# Side-chain preferences of a minibinder against an Exiguobacterium globin

An arginine on one helix of the Exiguobacterium globin gives this binding site its character, offering a charged tip for salt bridges and an aliphatic stem for nonpolar contact. The variants ranked here derive from a 92-residue minibinder that faces this site with its second and third helices.

Target sequence: MLYEDLGQKDALEQLVTRFYNRVYTDDVLRPLFPPDRQRVEQAQIRFLIQLTGGPKQYDGQDERMNLAMIHRLLPIKEVHAVRWIELMTLTIEETIEDTEAATRLIERLRIGAFNVLRICDAHQNG

Starting binder sequence: MFEDIRRRLREFERRSGPEARPVIRSLRGNVDRFEEVLRRVSPERREEQIEFAEFLLGLQMGLLEILSGADREEAERIIRDFFEEVKRLLRQ

Backbone model:
């Protein structure tokens, strides 16, 4: 499974740390992210564990159901989704040694990023 | 591929309120995506794609929280039918 092929939780933690080093210095993405970086990183790690088929990260369905609702109020535009994918792809390529697993992860993340963008477009004018 | 699902989505779009549009767009994206996946997936990756389909079903069920009443019930039926068909095709 993808989670094991990536190097499990330790690899995902390293990826997230490196990714958010980039995010918090990026002029496009930084304004979307709150000052509490540790909380953002912990949420991202839990999401990646679930996205890749790792151990369940919740005791019920409420946390999984909240992903779309958490993002619906953010002013996310296409430029943000594109930039997010660019930075995450660079970070994956420099962090994940197994290039085939890295490709599979990037494909899954593209799906997630554009689902979030579609949700945010619907709610921007509300 | 998925012609029945696409027809049901068009009918749902015509009769549902505007709040259903994000759910419909998200599901159309997944329909297009799994149509591509099913054309090219290698046998050794089929179980991994089933696992990912189950993850995406969970995300789609979470998105239903923006709907209520008959629109939520219809969206849920279409979503569940789609992902059951995806898993069935991956198991062939």

The arginine is target R108, about a helical turn from both R104 and I111. All structures and outcomes are computed predictions, and none has been tested by experiment. Each trial edits the parent, meaning the best binder so far, and is compared with it.

## 1. R33M and F52D

In the starting binder, R33 on helix 2 rests against target I111, while F52 on helix 3 covers target R108 and I111. Together, R33M and F52D make for a far worse predicted binder. The variant cannot be placed reliably. Loss of nonpolar cover over I111 is a plausible cause, although this trial cannot separate the edits.

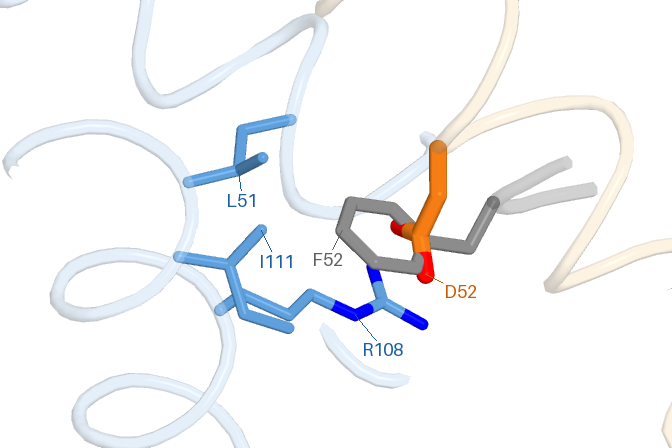
F52D beside target L51, R108 and I111, with the old side chain gray, the new one orange and target residues blue. The close-ups each come from a single predicted structure, whose polar contacts are dashed; the description keeps to bonds found in a majority of the models.

## 2. L59Q

L59Q puts an amide on helix 3 in place of a leucine that has no consistent target contact. Compared with the parent, the variant shows a gain in predicted affinity and becomes the new parent. Q59 only grazes target R64, so the contacts explain little, though a polar group may better suit these surroundings.

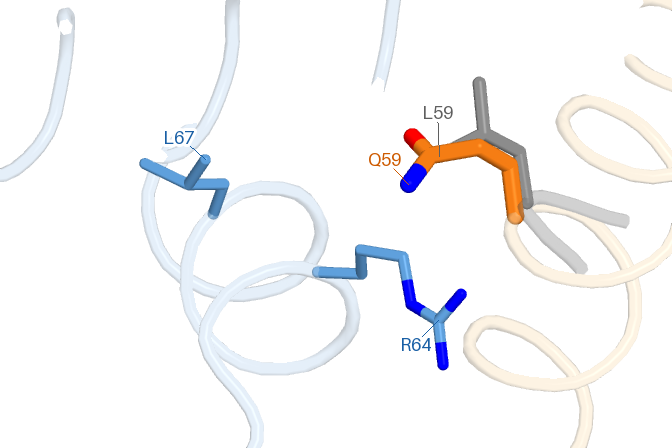
L59Q with target R64 and L67.

## 3. E65I and I66Y

E65I and I66Y alter neighbours on helix 3, where E65 has no lasting target contact and I66 brushes target R72. The predicted advantage lies with the parent by a wide margin. No dependable binding mode emerges. The tyrosine may be too bulky, or losing the glutamate may disturb the binder itself.

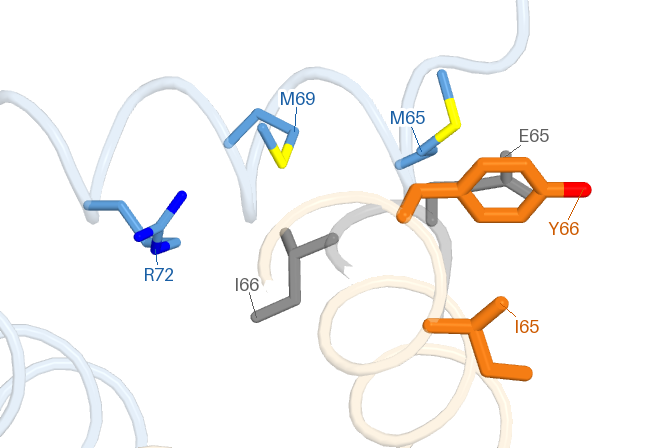
I66Y and E65I, overlaid on the parent's pose, with target M65, M69 and R72.

## 4. E48K

E48K reverses a charge on helix 3. The glutamate forms a salt bridge with target R104, touches M1, hydrogen-bonds to the L2 backbone and lies near D5, while its own backbone bonds to target R108. For predicted binding, the edit is severely detrimental. The variant's placement is uncertain, probably because lysine faces the target arginines with a like charge, which nearby D5 does not offset.

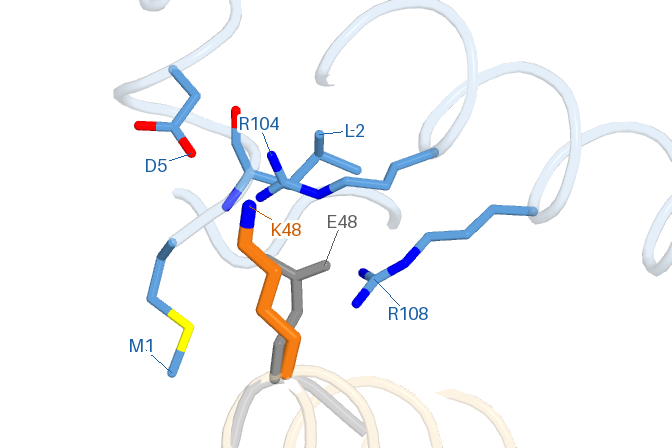
E48K, overlaid on the parent's pose, with target M1, L2, D5, R104 and R108.

## 5. R45E

R45E replaces a helix 3 arginine that pairs with target E100 and lies against target R104 despite their shared charge. In silico, it looks like a major downgrade. E45 makes no steady contact. Binder E48 gains a salt bridge to target R108 and Q59 a hydrogen bond to target N115, but the bonds from binder S26 to N115 and from E48 to target L2 disappear. Losing the E100 pairing probably loosens this end of the helix.

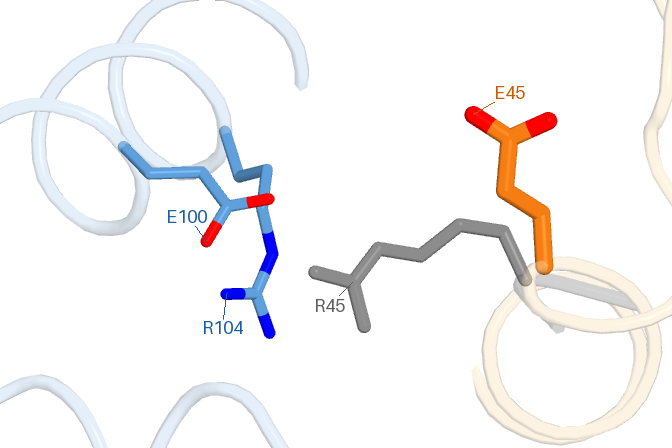
R45E with target E100 and R104.

## 6. F52E

F52E substitutes a carboxylate for the ring lying over target R108 and I111. Predicted binding deteriorates sharply relative to the parent. The model finds no reliable pose, which suggests that a possible charge pair with R108 cannot replace the ring's nonpolar surface.

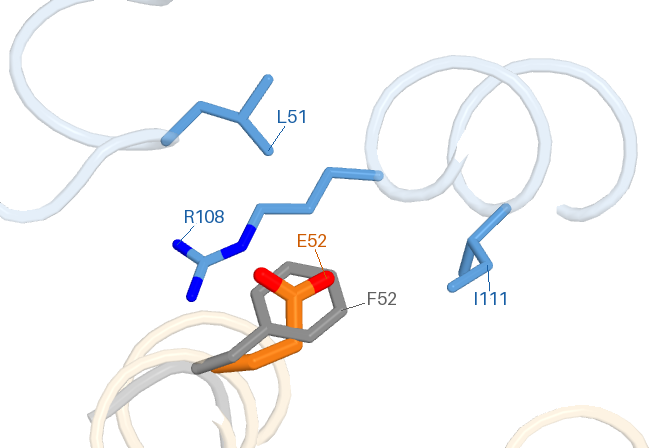
F52E, overlaid on the parent's pose, with target L51, R108 and I111.

## 7. R45K

R45K keeps the positive charge of the residue that meets target E100 and R104. The edit makes for a much worse binder in the prediction. K45 engages neither residue consistently, and binder E48 loses its bond to the target L2 backbone. Since both lysine and glutamate fall short, arginine's reach and flat guanidinium group probably matter beyond charge alone.

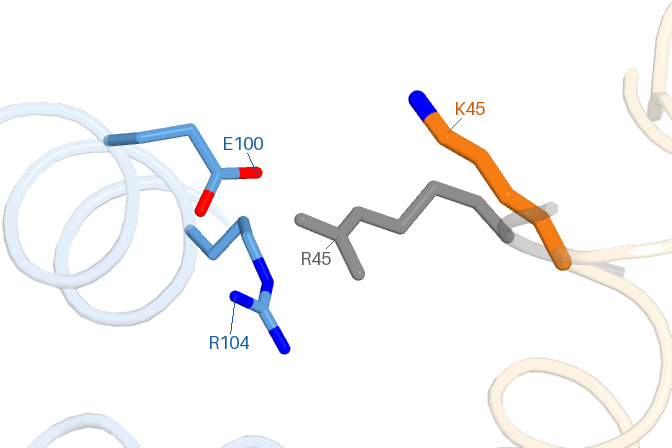
R45K with target E100 and R104.

## 8. Q59R

Q59R lengthens and charges the helix 3 side chain that skims target R64. Compared with the parent, the variant shows a large loss of predicted affinity. It has no well-defined pose, perhaps because arginine crowds this target loop or is repelled by R64.

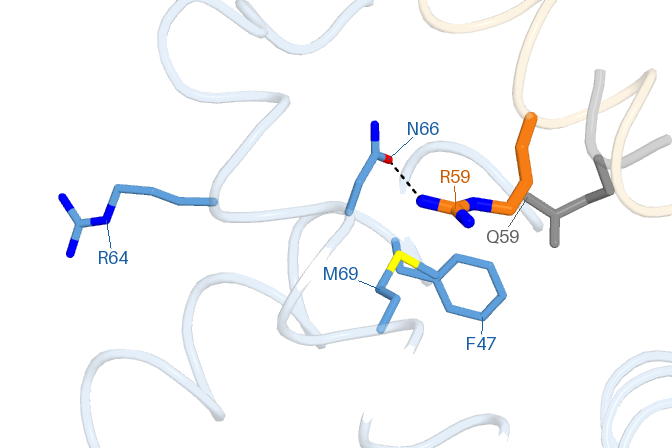
Q59R with target F47, R64, N66 and M69.

## 9. E51H and F52N

E51H replaces a helix 3 glutamate that bridges to target R108 and hydrogen-bonds to the target G53 backbone, while F52N removes the ring from R108 and I111. Modelled binding strongly favors the parent. The variant cannot be positioned with confidence, plausibly because R108 loses polar and nonpolar partners at once, but neither edit can be singled out.

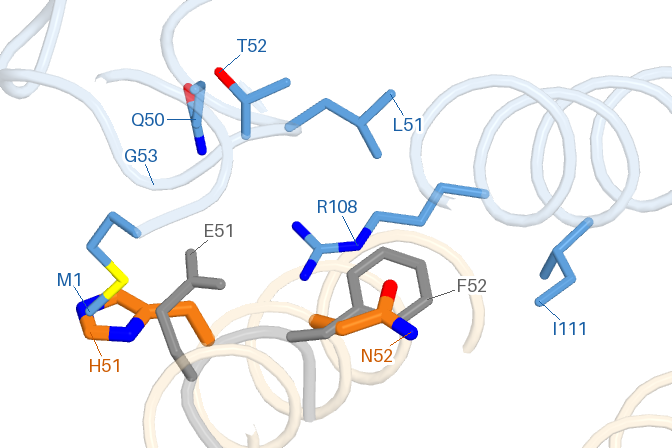
E51H and F52N with target M1, Q50, L51, T52, G53, R108 and I111.

## 10. E51H and L63V

E51H, at the contact with target G53 and R108, now accompanies L63V, which shortens a helix 3 leucine touching target I119. The pair is detrimental to predicted binding. H51 meets target M1 instead of its former partners, while V63 still reaches I119. Binder F52 gains contact with target L51, and S26 loses its bond to target N115. The missing glutamate interactions are a likely cause, though valine may contribute.

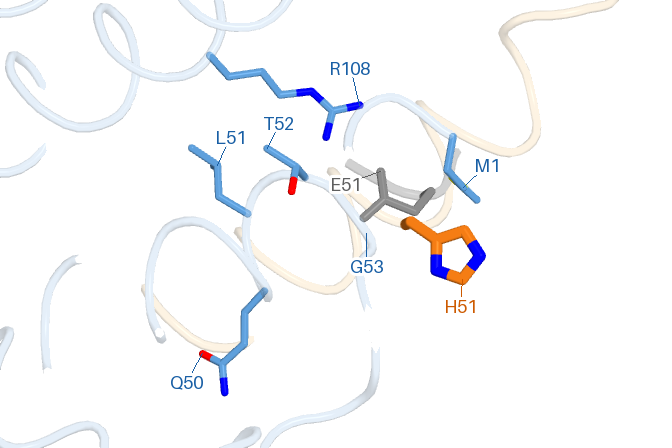
E51H with target M1, Q50, L51, T52, G53 and R108.

## 11. R25V

R25V places a small branched residue on helix 2, where arginine leans on target A122. Computationally this looks like an upgrade, and it is carried forward. The pose shifts, with V25 nestling against target R118, I119 and A122. Binder S26 also reaches I119, and Q59 forms hydrogen bonds with target M65 and N66. A compact, uncharged side chain probably allows a closer approach beside R118.

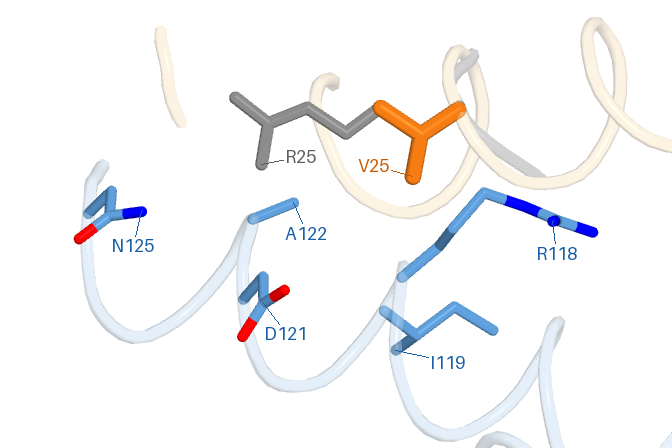
R25V with target R118, I119, D121, A122 and N125.

## 12. L63F

L63F enlarges a leucine that now sits among target A68, M69 and I119. Predicted binding weakens relative to the parent. The pose moves, and F63 contacts target I70, N115, V116 and I119. Binder Q59 trades its bond to target M65 for G112 and N115, while S26 loses its hold on target N115 and I119. The ring seems too large for the parent's arrangement.

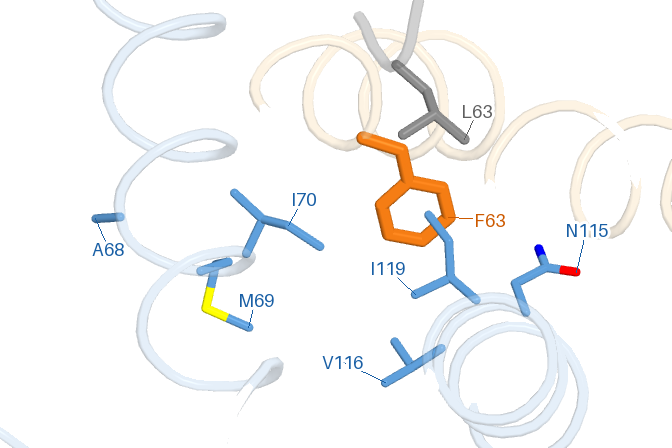
L63F with target A68, M69, I70, N115, V116 and I119.

## 13. I66R

I66R introduces a charge where isoleucine lies against target M69 and R72. It makes for an essentially unchanged predicted binder, and the parent is kept. R66 sits near the like-charged R72 and binder L63 loses target A68, but binder R33 gains a salt bridge to target E107. These changes may cancel, or the position may simply be tolerant.

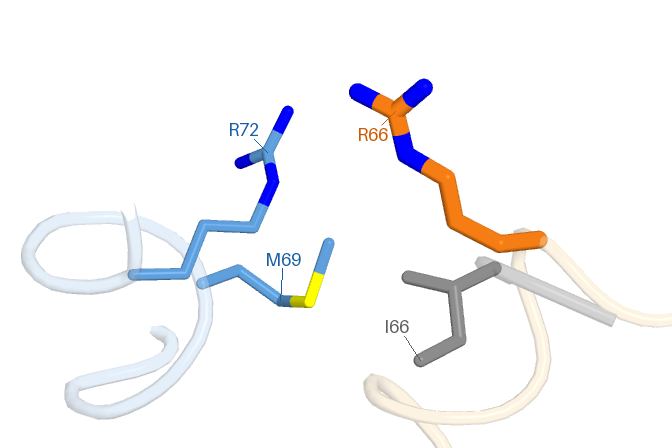
I66R with target M69 and R72.

## 14. P22E

P22E replaces a helix 2 proline in marginal contact with target I119, A122 and H123. The variant shows a gain in computed affinity over the parent and succeeds it. E22 fits against these same residues, hydrogen-bonds to H123 and forms a salt bridge with target R72. Its length and charge apparently recruit polar partners unavailable to proline.

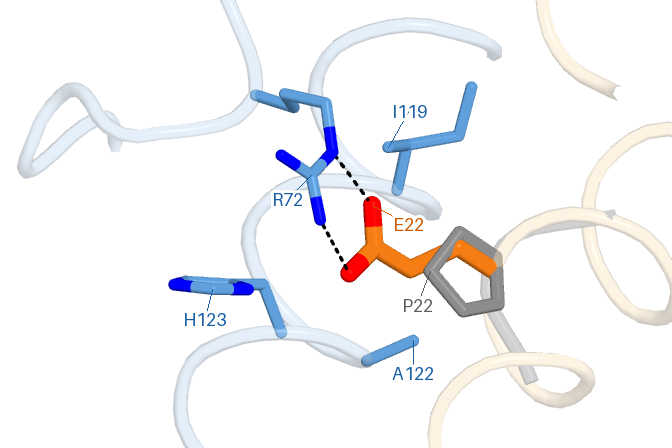
P22E with target R72, I119, A122 and H123.

## 15. F52D

F52D, this time alone, removes the ring that covers target R108 and I111. The predicted advantage goes heavily to the parent. D52 does form a salt bridge with R108 and still touches I111, while binder R45 loses contact with target R104 amid other small rearrangements. As with glutamate, charge appears a poor substitute for a broad hydrophobic face.

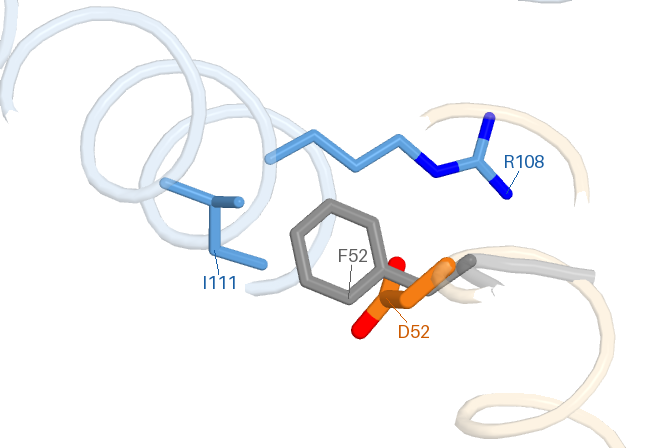
F52D with target R108 and I111, the parent overlaid on the variant's pose.

## 16. F55T

F55T shrinks a helix 3 residue seated against target F47, Q50 and L51. The edit is detrimental to modelled binding. T55 retains only a glancing contact with Q50, so it is probably too short to cover this largely nonpolar patch.

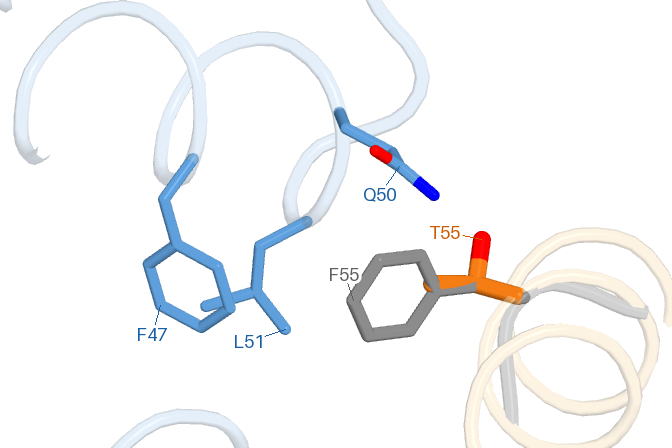
F55T with target F47, Q50 and L51.

## 17. F55Y

F55Y adds a hydroxyl to the same ring beside target F47, Q50 and L51. In silico the exchange looks about even, and phenylalanine stays. Y55 keeps Q50 and L51, though not F47, suggesting that an aromatic ring preserves most of the useful contact.

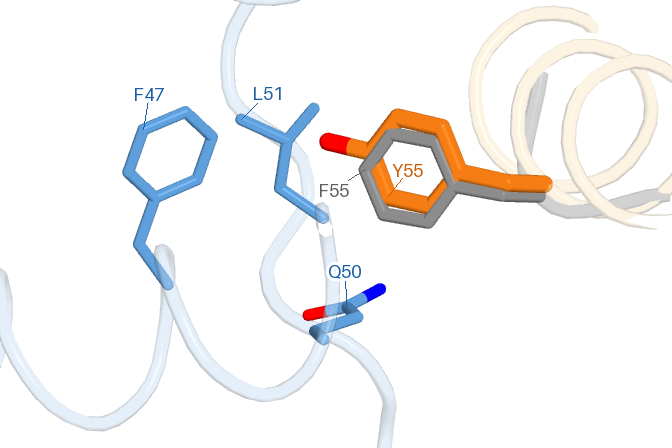
F55Y with target F47, Q50 and L51.

## 18. R33A and V37I

On helix 2, R33A trims the arginine touching target I111, and V37I enlarges a valine with no regular target contact. Predicted binding improves over the parent, and both edits are retained. A33 still meets I111, I37 lightly touches it, and binder E48 gains contact with target L2. More nonpolar surroundings may suit I111, but the contact changes are small and neither edit is isolated.

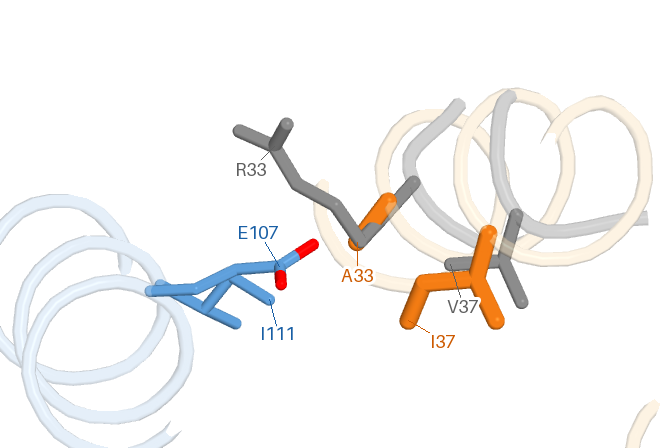
R33A and V37I with target E107 and I111.

## What the target asks of a binder

The best design overall carries P22E, R25V, R33A, V37I and L59Q. Its predicted binding is far better than that of the starting binder, and its interface is modelled with confidence.

Final binder sequence: MFEDIRRRLREFERRSGPEAREVIVSLRGNVDAFEEILRRVSPERREEQIEFAEFLLGQQMGLLEILSGADREEAERIIRDFFEEVKRLLRQ

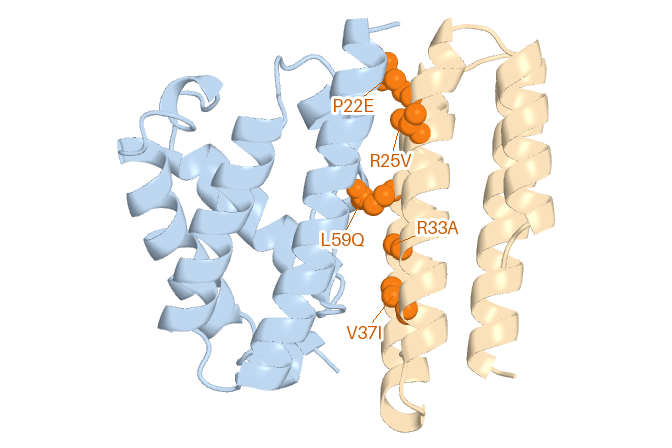
The final complex, with the target pale blue, the binder pale orange and side chains that differ from the start as orange spheres.

On binder helix 3, the predictions favor phenylalanine at 52 over target R108 and I111, and an aromatic ring at 55 against target Q50 and L51. Around these rings they favor arginine at 45 for target E100 and glutamate at 48 for target R104. Glutamate at 51 probably serves R108 similarly, although it is changed only alongside other edits. Further along, neutral glutamine at 59 suits the target backbone around M65 and L67, and leucine at 63 fits against target A68 and I119. Position 66 accepts isoleucine or arginine.

On helix 2, the predictions favor glutamate at 22 for target R72 and H123, a compact nonpolar residue at 25 beside target R118 and A122, and the combination of A33 and I37 near target I111.

The changes they disfavor in the binder are an acid at 52, lysine or glutamate at 45, lysine at 48, arginine at 25 or 59, a small polar residue at 55 and a bulky ring at 63.